Substitutions in a nanobody directed against NifW

The target was nitrogen fixation protein NifW from Alteromonadales.

Target sequence: MSGLTIEQQLAEMKSVEELMLFFDISCESDFIKQHGSALIKRFSGNILIKKPIDWFDYRRCLKNAYCRIQRSLLPAGQRSACRGCTSCERR

Starting nanobody, numbered sequentially rather than by an antibody scheme: QVQLVESGGGLVQAGGSLTLSCVASGRTSSINAMGWFRQAPGKEREFVAAIRWSGGSTNYADSVKGRFTISRDDAKNTVYLQMNSLKPEETAVYYCAAILVILGDVREAPVAYWGQGTQVTVSS

Predicted complex (target, then binder):
């Protein structure tokens, strides 16, 4: 039987696209090209703070990182216009 | 949480060899790599070597390539650093680190847990 933990699978990933697919988060390739590095930094930071224990916890860390970056790209008057993100604070 | 305990430090003559060990205990599922950093007096802590938990791939600082070898024993949750051809400038406190690597250079990855360190002194 496969015994790889999520943490082990994260270490084996080769691209941001693979990471987003693993956690079932839709993401435009242009976003990944422009913001992938920032996404990984925020994701890592969220993991260290939140200490996720399962796939859903890890996904929340990544989704929150994604939504945080998307919000930073919007005009100041748009507070929750992240169409590809379900409510990050509520889920 | 995770506790890291180093051993194997000590005094060695230049050109000599030393093997460091680091035993991980507790909930190690939150990390995916382990490694060694060192801090010489008056200097910042610097990366030495790391090994990924799955697949076993290794990374080394340029200054130690060819002389140091990192390895692991999964059954004992232990990581080893074999240090050969030691130089006096490698005198430092060596720290075991539990690392979370995601898509990147292990050198830039955040360290989740540190050991207390073990002194290595290389006499000239």

All structures and changes in binding described here were computational predictions, and none was measured experimentally.

In step 1, the nanobody substitutions p.Leu100Phe + p.Val101Leu + p.Ala112Val were predicted to be deleterious. Of these CDR3 residues, Leu100 had rested against target Ile47, while Val101 and Ala112 had only grazed NifW. With all three enlarged, the complex could not be modelled reliably, and no single substitution could be blamed. The starting design remained the incumbent.

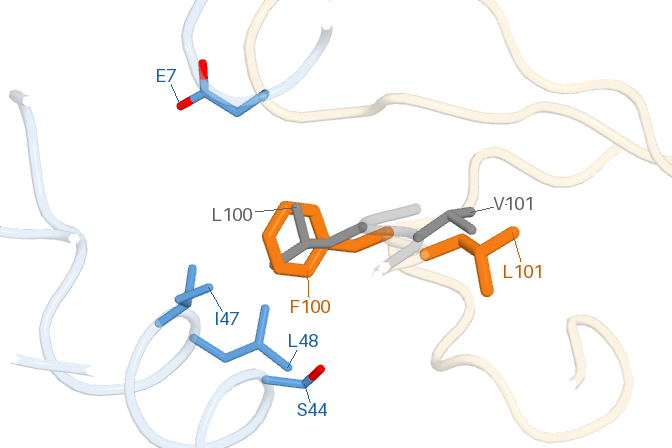
Binder p.Leu100Phe + p.Val101Leu near target Glu7, Ser44, Ile47 and Leu48, with old side chains in gray, new ones in orange and target residues in blue. In every panel, a dashed line is a polar contact in that particular model; a bond that most other predictions lack is treated as absent in the text.

Step 2, p.Ile102Trp, was expected to reduce affinity. In CDR3, Ile102 had occupied a hydrophobic patch formed by target Leu10, Ile40 and Phe43. The variant had no dependable binding mode, possibly because the indole ring was too bulky for this patch.

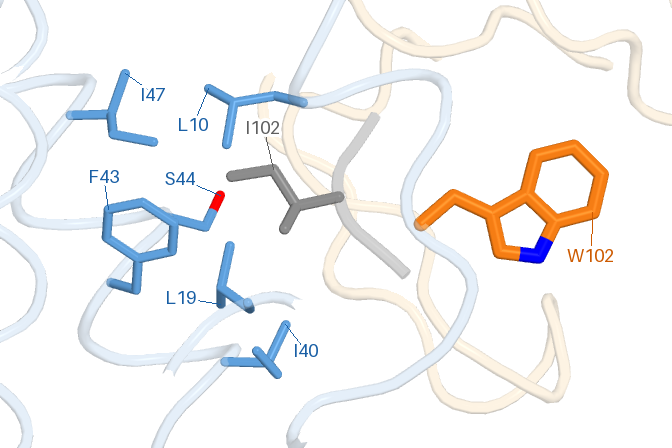
Binder p.Ile102Trp among target Leu10, Ile40, Phe43 and neighbouring residues.

Step 3 introduced p.Val101Ile, which was expected to enhance affinity. Whereas Val101 had only brushed target Leu10 and Ala11, Ile101 packed against Ala11 and formed a main-chain hydrogen bond with it. Binder Leu103 gained a main-chain hydrogen bond with target Leu10, and binder Arg52 exchanged its bond to target Ala11 for a salt bridge with Glu12, although binder Asn32 and Ser54 lost some packing. The extra carbon may have helped seat CDR3 against the target backbone. This variant became the incumbent.

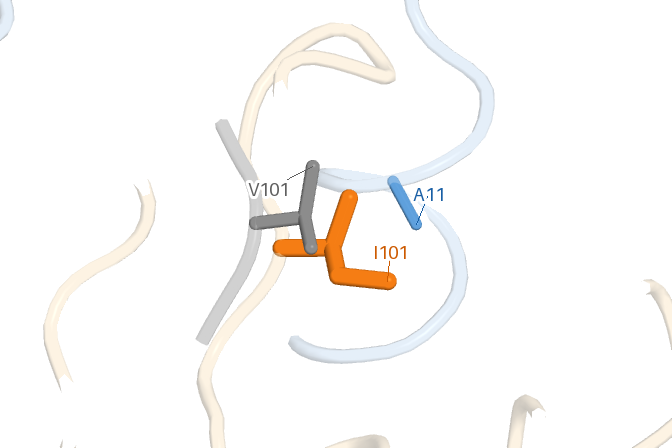
Binder p.Val101Ile beside target Ala11.

For p.Ile31Leu + p.Ser54Tyr + p.Leu100Arg in step 4, the prediction was strongly deleterious. Binder Ile31 had scarcely reached target Glu7, Ser54 had lain against target Gln8, and Leu100 against target Glu7 and Ile47. No reliable complex emerged. A charge beside the nonpolar Ile47 may have been costly, but its effect was not isolated.

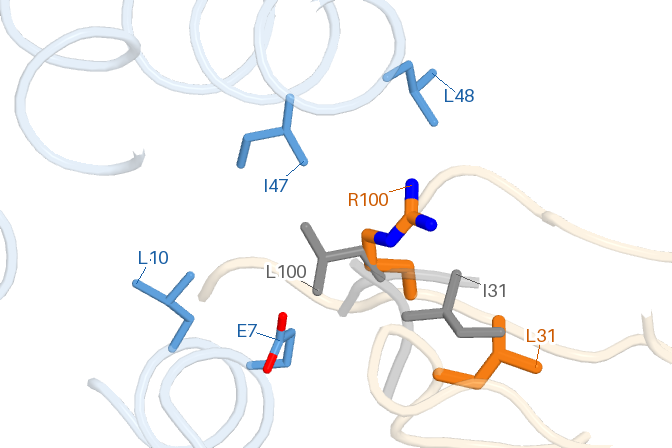
Binder p.Ile31Leu + p.Leu100Arg with target Glu7, Leu10, Ile47 and Leu48.

In step 5, p.Leu103Ile was expected to reduce affinity greatly. Besides its backbone bond to target Leu10, binder Leu103 had nestled against target Met13, Ser15, Val16 and Ile40. The variant could not be placed with confidence. Isoleucine is similarly hydrophobic but branches closer to the backbone, which may have been awkward for the loop in this design.

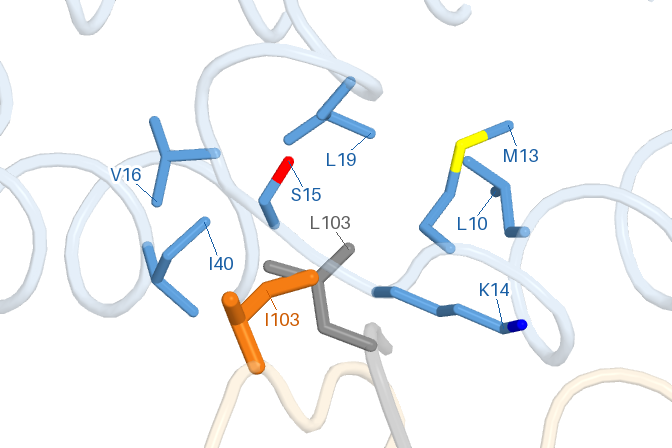
Binder p.Leu103Ile amid target residues including Leu10, Met13, Val16 and Ile40.

Step 6, p.Ile102Asn, was predicted to be highly deleterious. The incumbent's Ile102 contacted target Ile40, Phe43 and Ser44, whereas the variant yielded no trustworthy arrangement. Together with the tryptophan result, this suggested that the patch favored a nonpolar side chain of moderate size.

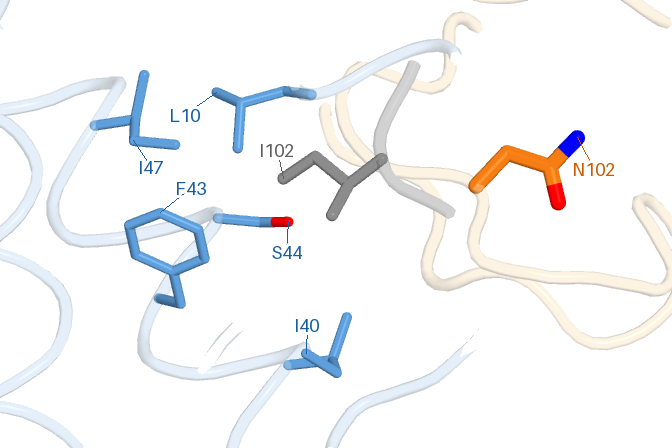
Binder p.Ile102Asn with target Leu10, Ile40, Phe43, Ser44 and Ile47.

With p.Leu100Val in step 7, affinity was expected to fall. Leucine had packed against target Glu7 and Ile47, but the shorter valine only skimmed Ile47. Binder Ile101 also lost its backbone bond to target Ala11, while binder Arg52 regained one. Position 100 apparently needed leucine's reach.

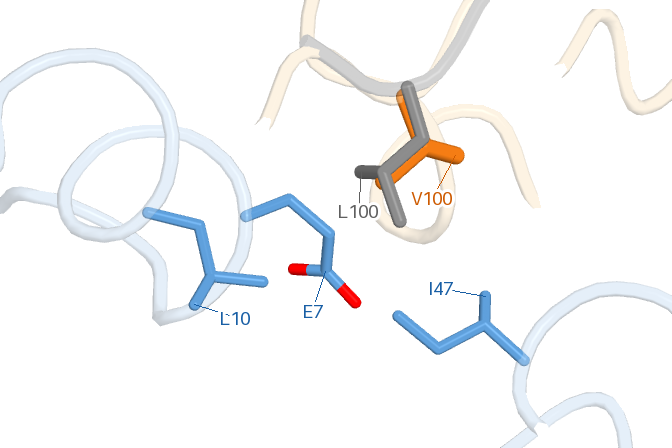
Binder p.Leu100Val near target Glu7, Leu10 and Ile47.

Step 8 tested p.Leu103Asn, which was predicted to be severely deleterious. The variant gave no credible complex. Although close to leucine in size, asparagine probably matched the nonpolar side chains of target Met13, Val16 and Ile40 poorly, because burying an amide without hydrogen-bond partners is costly.

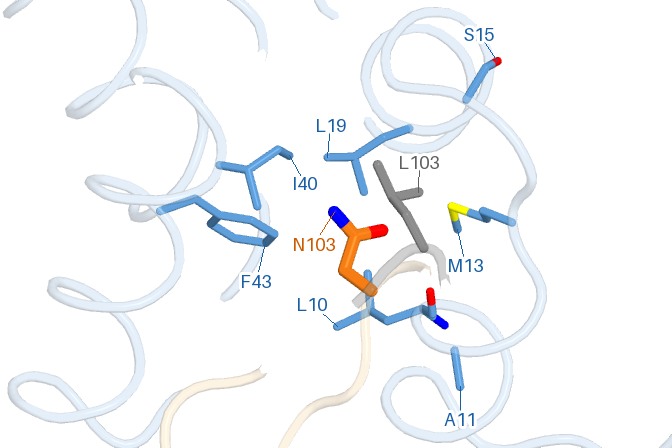
Binder p.Leu103Asn laid onto the earlier design's pose, near target Leu10, Met13, Leu19 and Ile40.

In step 9, p.Ser30Ile + p.Ser54Arg + p.Leu103Ile was expected to enhance affinity greatly. In CDR1, Ser30 had hydrogen-bonded to the backbone of target Pro52, whereas Ile30 lay against target Glu7. In CDR2, Arg54 kept serine's contact with target Gln8, reached Leu4 and formed a salt bridge with Glu12. Binder Ile103 retained leucine's packing partners but not its backbone bond to target Leu10.

The nanobody also shifted, bringing its Val2 against target Leu48 and its Arg27 to target Lys51 and the Ile47 backbone. Binder Ile101 left target Ala11 for the hydrophobic patch around Phe43, while binder Ile102 now lay against Ala11. Since p.Leu103Ile alone had been strongly deleterious in the predictions, its effect appeared to depend on the accompanying substitutions, perhaps through this repositioning. All three were carried forward in the new incumbent.

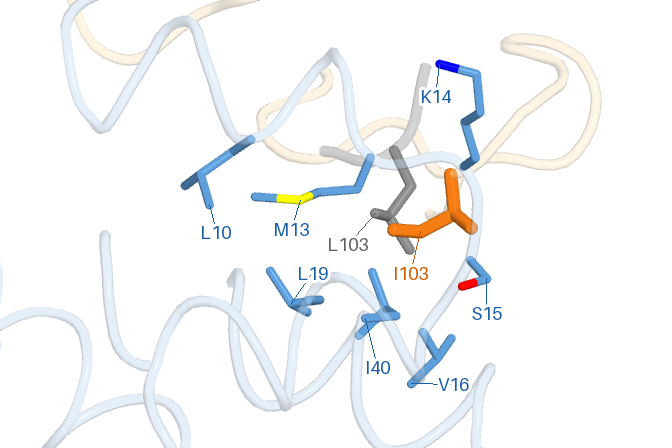
Binder p.Leu103Ile with target Leu10, Met13 through Val16, Leu19 and Ile40.

Step 10, p.Arg52Ser, was predicted to be strongly deleterious. Arg52 in CDR2 had donated a hydrogen bond to the backbone of target Ala11, but serine, presumably too short, made no lasting contact. The bond from binder Asn32 to the target Glu7 backbone also disappeared, as did packing between binder Val2 and target Leu48.

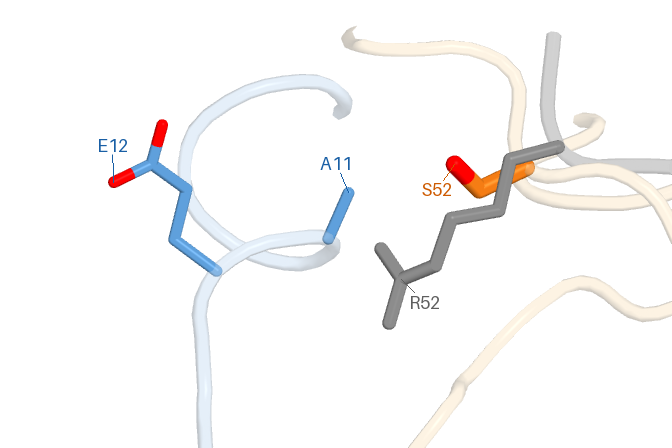
Binder p.Arg52Ser beside target Ala11 and Glu12.

For p.Arg54Thr in step 11, a large reduction in affinity was expected. No convincing binding mode was found. Small and uncharged, threonine probably could neither span target Leu4 and Gln8 as arginine had nor replace its salt bridge with Glu12.

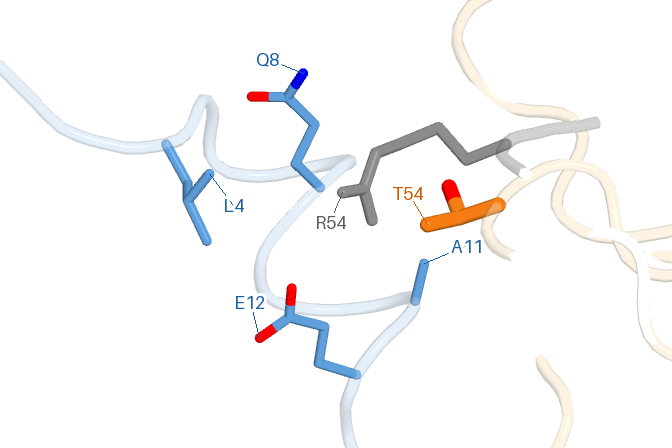
Binder p.Arg54Thr near target Leu4, Gln8, Ala11 and Glu12.

Step 12 combined p.Arg54His + p.Ile101Asn + p.Ala112Leu and was predicted to be highly deleterious. Of arginine's target partners, His54 kept only Gln8. Binder Ile101 had been surrounded by target Leu10, Ile40, Phe43, Ser44 and Ile47, yet Asn101 held no stable contact. Binder Leu112 packed against target Leu48, which alanine had merely grazed, but this evidently did not offset the losses.

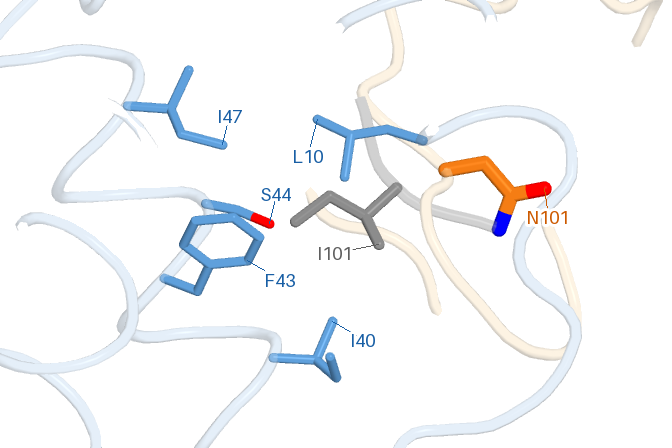
Binder p.Ile101Asn with target Leu10, Ile40, Phe43, Ser44 and Ile47.

In step 13, p.Arg54His alone was expected to reduce affinity sharply. Histidine again touched target Gln8 without engaging Leu4 or Glu12, and binder Arg27 and Asn32 lost their hydrogen bonds to the target backbone. Like the threonine result, this suggested that arginine's length and positive charge helped hold the nanobody in place. It also meant that the preceding outcome could not be assigned to Asn101.

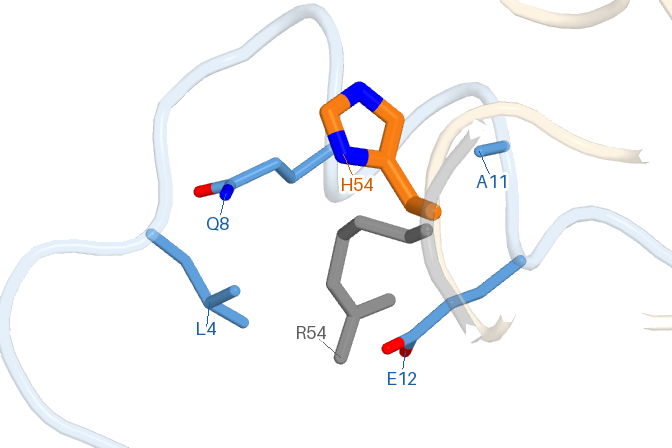
Binder p.Arg54His alongside target Leu4, Gln8, Ala11 and Glu12.

Step 14, p.Asn32Leu + p.Ile101Gln + p.Gly104Ser, was predicted to be severely deleterious. Leu32 touched target Glu7, but its side chain could not reproduce asparagine's hydrogen bond. Gln101 disengaged from the hydrophobic patch, and Ser104 lacked glycine's main-chain bond with target Met13. The nanobody moved, losing contacts made by its Val2 and Arg27. Any of the substitutions could have contributed.

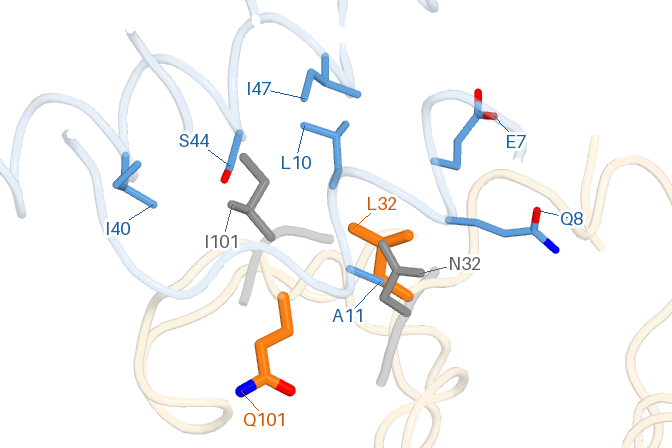
Binder p.Asn32Leu + p.Ile101Gln near target residues including Glu7, Ala11, Ile40 and Ile47.

Affinity was expected to drop steeply with p.Leu100Phe in step 15. Phenylalanine contacted target Ile47 and Leu48 just as leucine had, so the local partners did not explain the result. The ring may instead have displaced the nanobody, whose Val2 and Arg27 lost contacts as its Ile102 and Pro110 gained others.

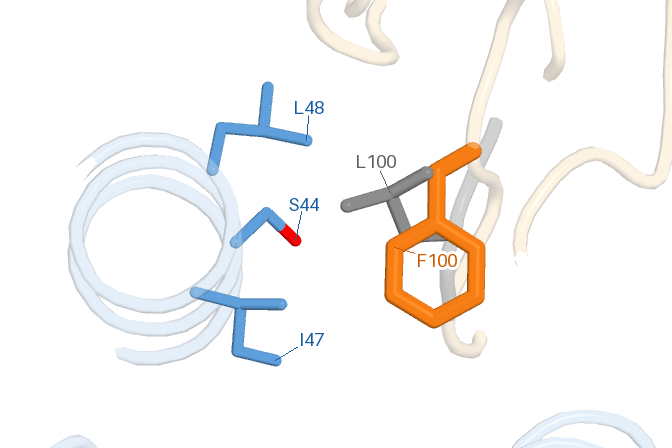
Binder p.Leu100Phe beside target Ser44, Ile47 and Leu48.

In step 16, p.Ser29Gly + p.Ile103Phe + p.Pro110Arg was predicted to be strongly deleterious. Binder position 29 remained peripheral, while Phe103 kept isoleucine's partners and added target Leu19 and a backbone bond with Leu10. Binder Pro110 had rested on target Ile40 and Lys41, whereas Arg110 hydrogen-bonded to Ser44 and the Lys41 backbone and touched Leu48. These gains did not account for the outcome, which may have reflected another shift that cost binder Val2 and Arg27 their contacts.

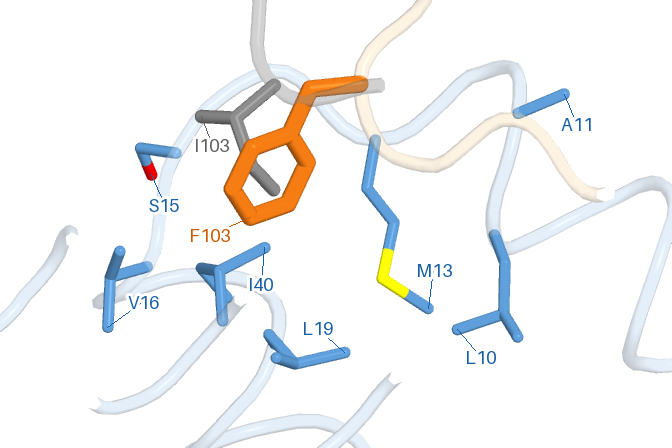
Binder p.Ile103Phe among target residues including Leu10, Met13, Val16, Leu19 and Ile40.

The best design overall was the incumbent from step 9, carrying p.Ser30Ile + p.Ser54Arg + p.Val101Ile + p.Leu103Ile. It had a confidently modelled interface and was expected to bind far more strongly than the starting nanobody.

Final sequence: QVQLVESGGGLVQAGGSLTLSCVASGRTSIINAMGWFRQAPGKEREFVAAIRWRGGSTNYADSVKGRFTISRDDAKNTVYLQMNSLKPEETAVYYCAAILIIIGDVREAPVAYWGQGTQVTVSS

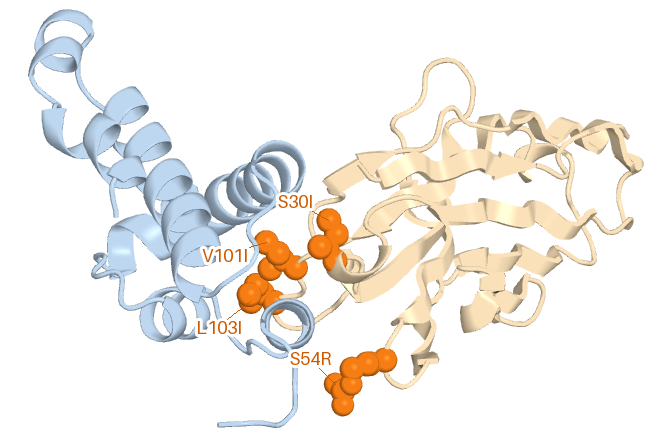
The whole final complex, with the target in pale blue, the binder in pale orange and side chains that differ from the start as orange spheres.

Against NifW, the predictions favored medium-sized aliphatic side chains in CDR3: Leu100 against target Ile47 and Leu48, Ile101 in the target's Leu10, Ile40 and Phe43 patch, and Ile103 against target Met13, Val16 and Ile40. The choice of leucine or isoleucine at 103 appeared to depend on the rest of the design. In CDR2 they favored long, positively charged side chains, with Arg52 reaching the target Ala11 backbone and Arg54 pairing with target Glu12. Binder Arg27, Asn32, Ile102 and Gly104 supplied further hydrogen bonds to the target backbone. The predictions disfavored polar or aromatic replacements across binder positions 100 to 103, although several were tried only in combination. They also disfavored shortening Leu100 or either CDR2 arginine, and shifts that drew binder Val2 and Arg27 away from the target.